# Substitutions in a minibinder against a Lactococcus DUF771 protein

The target was a DUF771 domain-containing protein from Lactococcus, possibly a single domain of it.

Target sequence: MVQNINVNLAIPIPDDMIVIKKTEFEELKQNEIKGQWVGMPDFVKHTGRSDVWLKAHVLNNINLRDRLDIENGGWVFYPRKGDKWLFKLSGLKDFVENEFSNYVGGSK

Starting binder: SKKEEKKEVIKALINKVAKDNNEDDFQEIFEAVMKYLMDLIGDDLDEDEFDELFDLFYKELKKYYKKKEKKKKKS

This is the structural model for those sequences.
């Protein structure tokens, strides 16, 4: 006679670890950066390029600026005199991940 | 005015770079002009002055390529 054997297995989870679904992990990562605004030092940090370089090749790029501007639904706040540059962190990270490689060597 | 003088300098630089580089690429002209400016006066400008200059260049470059696009269509 063959019976099903139920196995109870307790797997200890170290104090410095948690178990979550991959989808929950990705959601937490997106929610962590959602709603955050960062300055020019963070854009410099994420790209490895100077602020002058970024202004010339990305922020004022004739093919990008209209789309990047927050007034048109983008992620860049273009400052007025005395204001600071601000970037939606989620938009900044998406751009660096998906588009920035097109500009690393300049507009060509 | 001082803004109008900056505009005329920027227009002259755009035309010079376009002539020297023999390029129709909108962005390449802008990058070449900014390289000239950074080499000439980069150390003399504060951040607000740089940002004003970039904004002015962007606006003038956009006008330049609108004119160039109209000329191509008419020819």
């Amino acid at each position: 006679m063959v019976q099903n054997i139920n196995v109870n297995l307790a797997i200890p989870i170290p104090d410095d670890m948690i178990v979550i679904k991959k989808t929950e992990f990705e959601e937490l990562k997106q929610n962590e950066i959602k709603g955050q605004w960062v300055g020019m030092p963070d854009f410099v940090k994420h790209t490895g390029r100077s602020d002058v370089w970024l202004k010339a090749h990305v922020l004022n790029n004739i093919n990008l600026r209209d789309r990047l501007d927050i007034e048109n639904g983008g992620w860049v706040f273009y400052p007025r005199k005395g204001d600071k540059w601000l970037f939606k962190l989620s938009g900044l990270k998406d751009f660096v991940e998906n588009e920035f490689s097109n500009y690393v060597g300049g507009s060509k | 005015s001082k803004k109008e003088e900056k505009k005329e300098v920027i227009k002259a630089l755009i035309n010079k770079v376009a002539k020297d580089n023999n390029e129709d690429d909108f962005q390449e002209i802008f990058e070449a002009v900014m390289k000239y400016l950074m080499d000439l006066i980069g150390d003399d400008l504060d951040e607000d002055e740089f940002d004003e200059l970039f904004d002015l260049f962007y606006k003038e470059l956009k006008k330049y390529y609108k004119k160039k696009e109209k000329k191509k269509k008419k020819s």

Every structure and binding outcome here was predicted by computation, and none was measured.

## 1. Gln27→Asn + Glu31→Pro

With Gln27→Asn + Glu31→Pro applied, predicted binding stayed about the same. In the binder's second helix, Gln27 had hydrogen-bonded to the backbone of target Ala56 and Ile62 and rested on Asn61, whereas the shorter Asn bonded to Asn63. Pro31 still lay against target His57 but lost the glutamate's hydrogen bonds to Ser107. A new contact between binder Leu61 and target Ile62 may have helped offset this. The starting design remained the current lead.

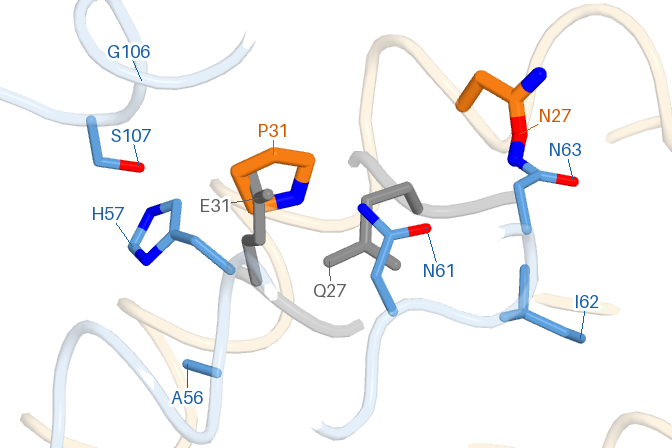
Gln27→Asn + Glu31→Pro near target Ala56, His57, Asn61, Ile62, Asn63 and Ser107, with old side chains gray, new ones orange and target residues blue. Dashes in these pictures mark polar contacts in a single prediction; the discussion ignores those that don't recur across predictions.

## 2. Phe26→Trp + Asp55→Met

The predicted effect of Phe26→Trp + Asp55→Met on affinity was strongly detrimental. Binder Phe26, in helix 2, had no consistent target contact, while Asp55, in helix 3, formed a salt bridge with target Arg65. The variant could not be placed reliably on the target. Methionine cannot form that bridge and tryptophan needs more room, so either could have been responsible. Both were dropped.

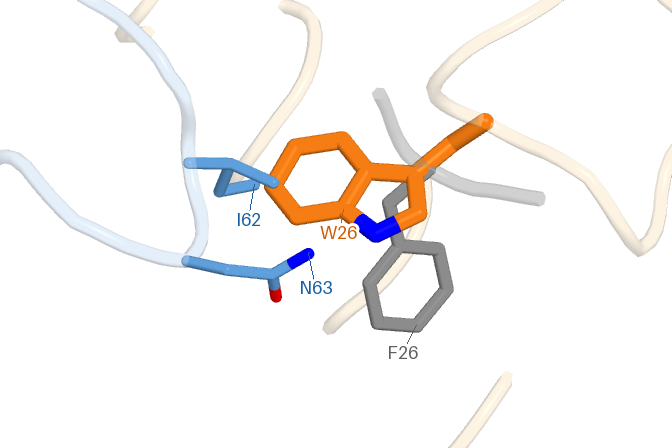
Phe26→Trp near target Ile62 and Asn63, with the variant laid onto the earlier design's pose.

## 3. Phe50→Glu

With Phe50→Glu, predicted binding improved. The phenylalanine in binder helix 3 had made no lasting contact, but the glutamate formed a salt bridge with target Lys55. That attraction apparently outweighed the like charge of the target's nearby Asp51. This variant became the current lead.

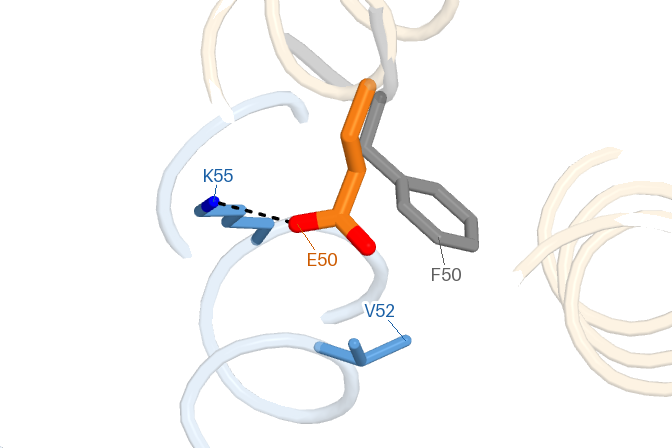
Phe50→Glu beside target Val52 and Lys55.

## 4. Phe30→Thr + Asp51→Ile

Phe30→Thr + Asp51→Ile was evaluated, and the prediction was highly unfavorable. Binder Phe30 had rested on target Asn60. The binder's own Asp51 had paired with target Lys55 and both hydrogen-bonded to and leaned on Trp85. No trustworthy bound arrangement emerged for the variant. Threonine offers far less surface than an aromatic ring, and isoleucine has neither charge nor a hydrogen-bonding group, so both plausibly hurt. Neither was kept.

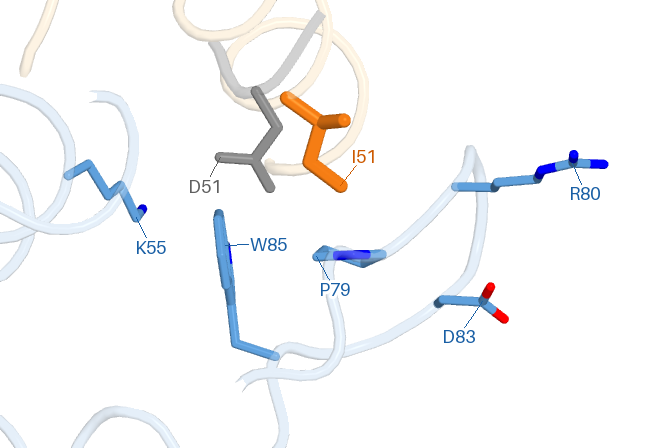
Asp51→Ile near target Lys55, Pro79, Arg80, Asp83 and Trp85.

## 5. Glu28→Arg

Once Glu28→Arg was applied, the modelled binding strengthened. Glu28, in binder helix 2, had lain against target Ser107, and the arginine only brushed Ser107 and Lys108. Such light contacts did not explain the gain, although a positive charge might suit the carboxylate that ends the target chain. Arg28 joined the current lead.

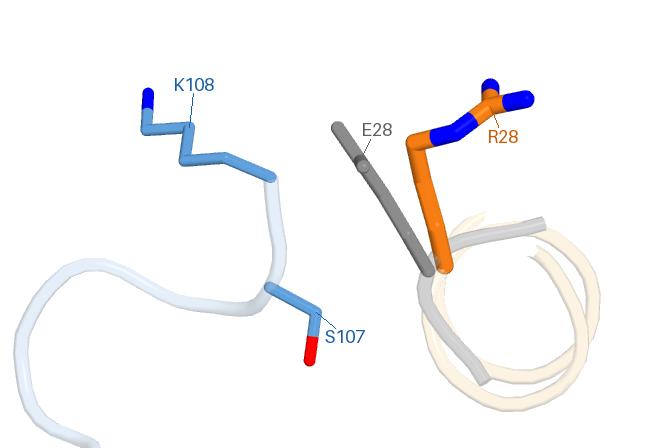
Glu28→Arg next to target Ser107 and Lys108.

## 6. Met34→Val

The computed effect of Met34→Val on affinity was detrimental. Met34, in binder helix 2, had no steady partner, and valine gained a contact with target Ala56. However, binder Gln27 lost its backbone hydrogen bonds to Ala56 and Ile62, along with its contact with Asn61. Valine branches close to the backbone and suits helices less well, so it may have shifted this helix. Met34 stayed.

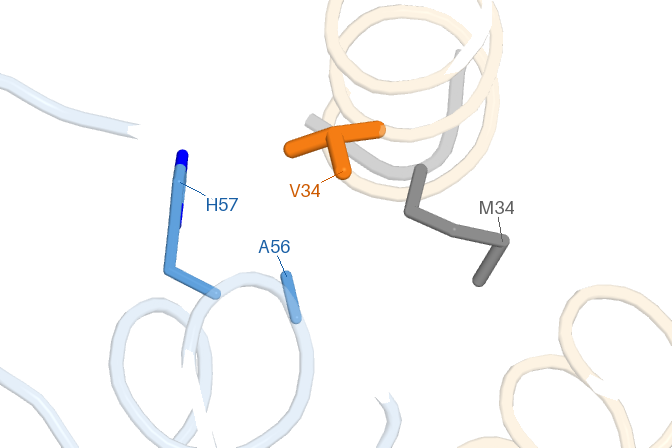
Met34→Val near target Ala56 and His57.

## 7. Glu31→Ser + Phe54→Ile

With Glu31→Ser + Phe54→Ile, predicted binding weakened sharply. Binder Ser31 touched and hydrogen-bonded to target His57 but no longer reached Ser107. In helix 3, Phe54 had covered target Lys55 and Ala56, while isoleucine met Lys55 and Asn60. Shorter reach at one position and a missing ring at the other were both plausible causes, and the pair was discarded.

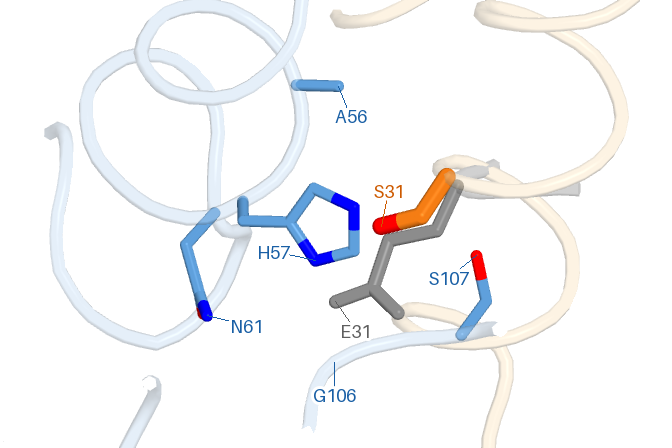
Glu31→Ser near target Ala56, His57, Asn61, Gly106 and Ser107.

## 8. Glu47→Leu

For Glu47→Leu, the computed verdict on binding was unfavorable. Glu47, in binder helix 3, had only grazed target Lys55 and Trp85, and leucine found no regular partner. Even a loosely placed acid may have been useful near this lysine-rich part of the target, because charges attract without close packing. Glu47 was retained.

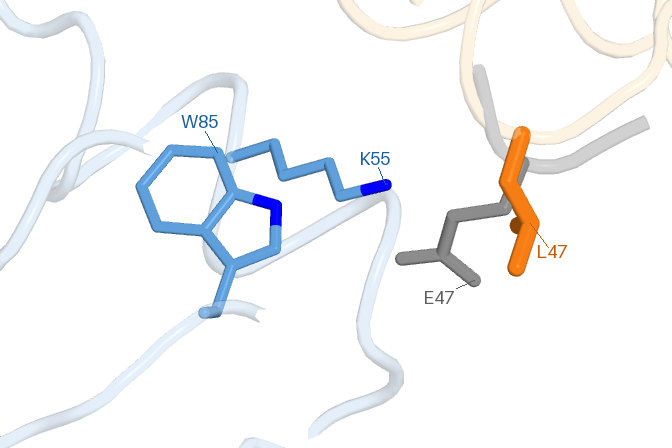
Glu47→Leu near target Lys55 and Trp85.

## 9. Gln27→Asn + Asp55→Glu

When Gln27→Asn + Asp55→Glu was applied, binding was predicted to strengthen. Binder Asn27 gave up the glutamine's contacts with target Ala56 and Ser107, kept the bond to the Ile62 backbone, and added hydrogen bonds to Asn61 and Asn63. Its short amide seemed well matched to that polar loop.

Binder Glu55 preserved the salt bridge to target Arg65. Elsewhere, binder Arg28 settled against target Ser107, and binder Lys62 lost its bridge to target Asp66. The gain could not be assigned to either substitution alone, and both entered the current lead.

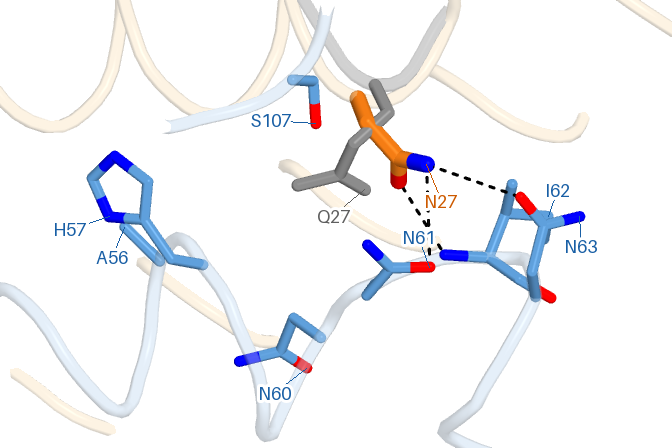
Gln27→Asn among target Ala56, Asn61, Ile62, Asn63 and Ser107.

## 10. Ala18→Gly + Glu31→Pro

The expected effect of Ala18→Gly + Glu31→Pro on affinity was detrimental. Position 18, in binder helix 1, had no stable target contact with either residue. Pro31 sat on target Ala56 and His57 but abandoned Ser107. Despite new packing on target Ile62 and Asn60, binder Phe26 left Ile62, Asn27 left Asn63 and Arg28 left Ser107. Glycine and proline both tend to destabilize helices, so either may have contributed. The current lead was unchanged.

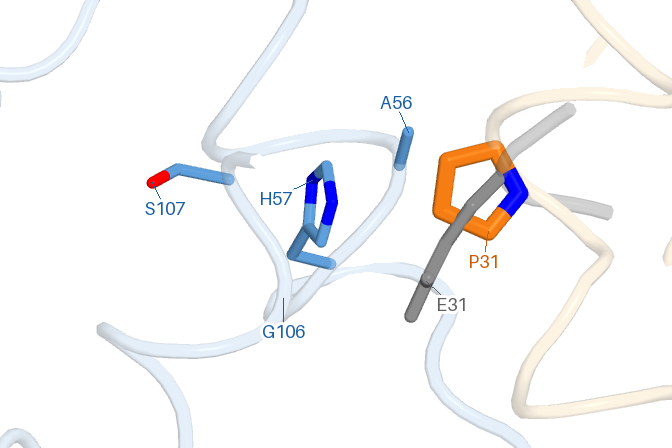
Glu31→Pro near target Ala56, His57, Gly106 and Ser107.

## 11. Glu50→Gln + Asp51→Glu

With Glu50→Gln + Asp51→Glu, modelled binding fell steeply. Neutral Gln50 lost the salt bridge to target Lys55 and only skimmed it and Val52. Binder Glu51 kept the aspartate's interactions with Lys55 and Trp85. Binder Phe30, Met34 and Ile41 picked up contacts, but Asn27 lost its hold on target Asn61 and Ile62. The missing charge fitted the lesson of variant 3, though the longer acid at position 51 might also have displaced the binder. Neither was carried forward.

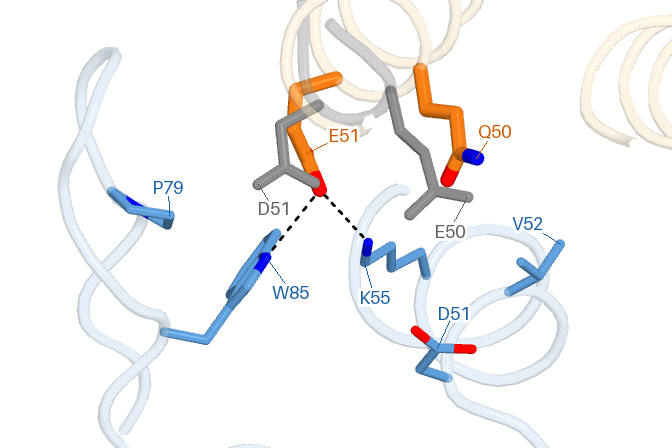
Glu50→Gln + Asp51→Glu near target Asp51, Val52, Lys55, Pro79 and Trp85.

## 12. Glu31→Pro

Glu31→Pro was assessed alone, and the predicted effect on binding was roughly neutral. Proline again traded the hydrogen bonds to target Ser107 for packing on Ala56, while staying on His57. Binder Arg28 also lost its contacts with Ser107 and Lys108. The contacts did not show why these losses cost so little. The current lead kept Glu31.

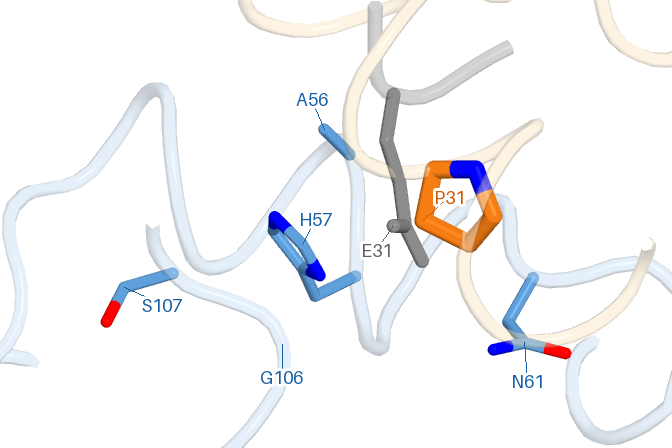
Glu31→Pro near target Ala56, His57, Asn61, Gly106 and Ser107.

## 13. Asn15→Lys + Asn21→Lys

After Asn15→Lys + Asn21→Lys, the computed binding grew stronger. Binder position 15 lay in helix 1 and position 21 in the following loop, and neither held a target contact before or after. The only contact change noted was that binder Arg28 came off target Ser107, which did not explain the improvement. An indirect effect on the binder's fold or overall charge was possible. Both lysines went into the current lead.

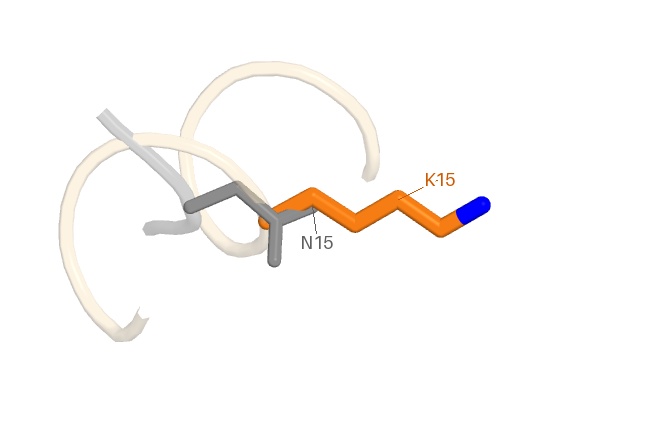
Asn15→Lys, with no target residue close enough to be drawn.

## 14. Arg28→Glu + Glu31→Pro

The modelled effect of Arg28→Glu + Glu31→Pro on affinity was severely detrimental. Binder Arg28 had rested on target Lys108 and hydrogen-bonded to its backbone, whereas glutamate merely approached Gly106. Pro31 lay on Ala56 and His57 without reaching Ser107, so the target's tail was largely released.

Binder Glu23, Asp24 and Phe54 gained contacts with target Ile62, Asn63 and Asn60, respectively, while Phe26 lost Ile62 and Asn27 lost Asn63. This suggested that helix 2 had shifted. Both substitutions were set aside.

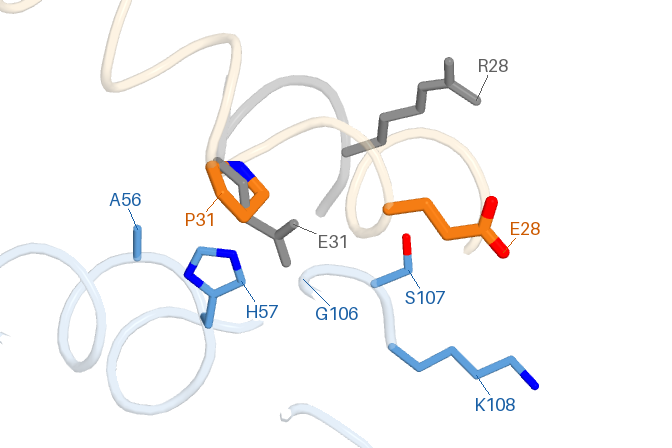
Arg28→Glu + Glu31→Pro near target Ala56, His57, Gly106, Ser107 and Lys108.

## 15. Glu31→Pro

With Glu31→Pro alone on the current lead, predicted binding weakened greatly. The Ser107 bonds disappeared, the rearrangement around target Ile62 and Asn63 recurred, and binder Met38 left target Val52. Proline was therefore enough to cause a large drop without the Arg28 reversal.

The same substitution had been neutral in variant 12, which lacked only Lys15 and Lys21, and the contacts did not show why those lysines should matter. Tolerance on one design was evidently a poor guide to the next. Glu31 stayed.

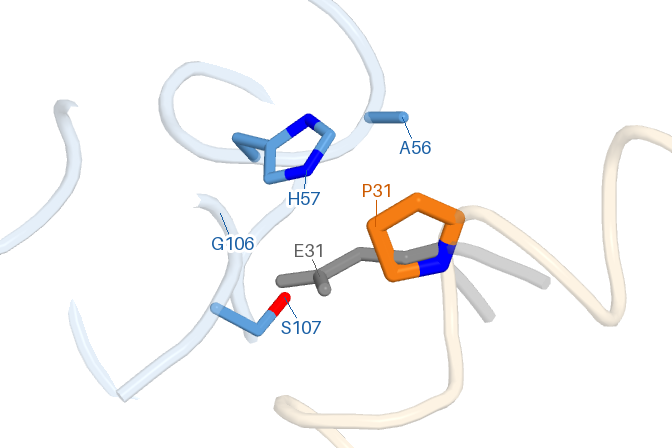
Glu31→Pro beside target Ala56, His57, Gly106 and Ser107.

## 16. Lys16→Glu + Tyr36→Ile

Lys16→Glu + Tyr36→Ile was evaluated, and the binding prediction was essentially neutral. These binder positions, in helices 1 and 2, had no persistent target contact with old or new side chains. That probably explained why a charge reversal and the loss of a ring made little difference together. Neither was adopted.

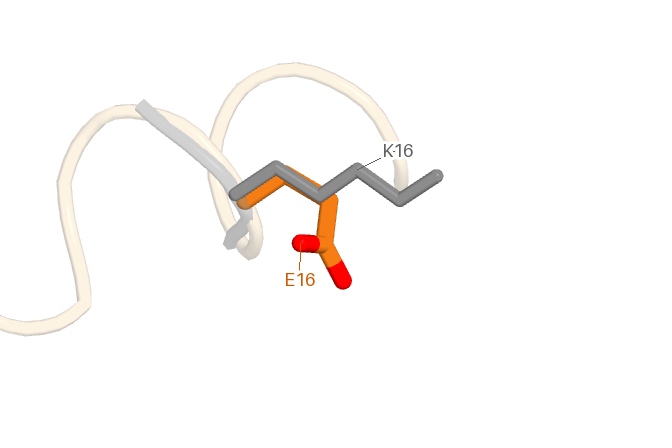
Lys16→Glu, with no target residue near enough to be shown.

## 17. Glu31→Pro + Leu56→Phe

When Glu31→Pro + Leu56→Phe was applied, binding was predicted to weaken drastically. Binder Pro31 touched only target Gly106, losing both His57 and Ser107. Position 56, in binder helix 3, stayed clear of the target. Binder Phe30 and Met34 gained contacts, but Phe26 lost target Ile62 and Asn27 lost Asn61. Proline alone had already been very costly on this lead, so the part played by Phe56 remained unclear. The pair was dropped.

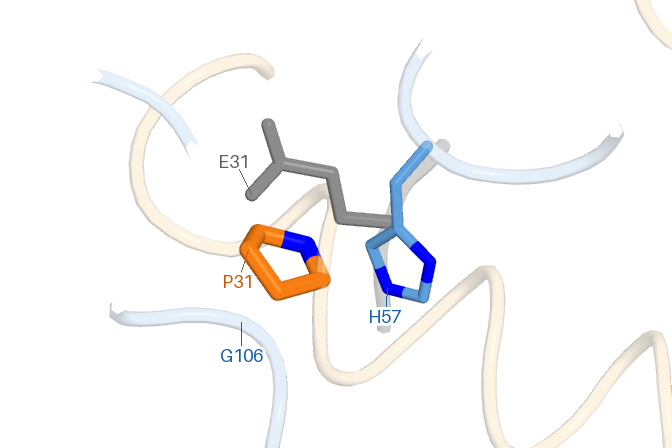
Glu31→Pro near target His57 and Gly106, with the old binder laid onto the new pose.

## The best design and what the target wants

The best design was variant 13, which carried Asn15→Lys + Asn21→Lys + Gln27→Asn + Glu28→Arg + Phe50→Glu + Asp55→Glu. Its interface was modelled with confidence, and its predicted binding was far better than that of the start.

Final binder: SKKEEKKEVIKALIKKVAKDKNEDDFNRIFEAVMKYLMDLIGDDLDEDEEDELFELFYKELKKYYKKKEKKKKKS

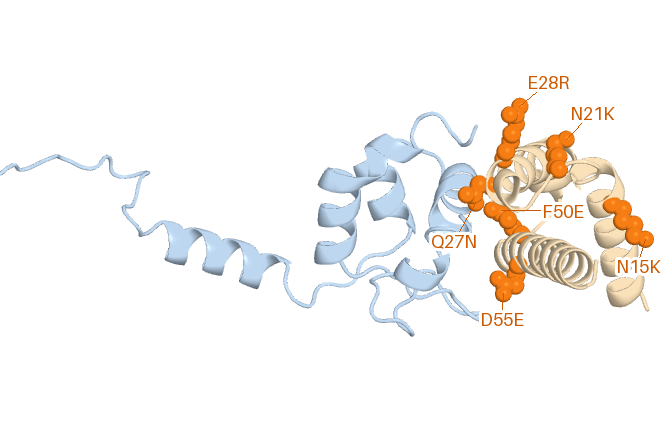
The whole final complex, with the target pale blue, the binder pale orange and side chains that differ from the start as orange spheres.

Along binder helix 3, the predictions favored acids facing the target's basic residues. Glu50 and Asp51 paired with Lys55, with Asp51 also holding Trp85, while Glu47 paired with Lys84 and Glu55 with Arg65. Binder Asp48 met Lys81 and the Gly82 backbone. Every variant that replaced the acid at position 47, 50, 51 or 55 with a neutral residue fared worse, though only position 47 lost its acid in isolation.

Along helix 2, the predictions favored polar side chains of the right reach: Asn27 for the target loop from Asn61 to Asn63, Arg28 for Lys108, and Glu31 for His57 and Ser107. Large aromatic or nonpolar binder residues supplied the packing, with Phe30 and Phe54 around target Ala56, Phe26 and Tyr58 on Ile62, and Met38 on Val52. Lys15 and Lys21 were favored as a pair, for reasons the interface did not reveal.

The predictions argued against removing those acids, against valine at position 34, and against proline at position 31, which was neutral at best and often very costly. They also suggested caution about shrinking Phe30 or Phe54, although each was changed only alongside another residue.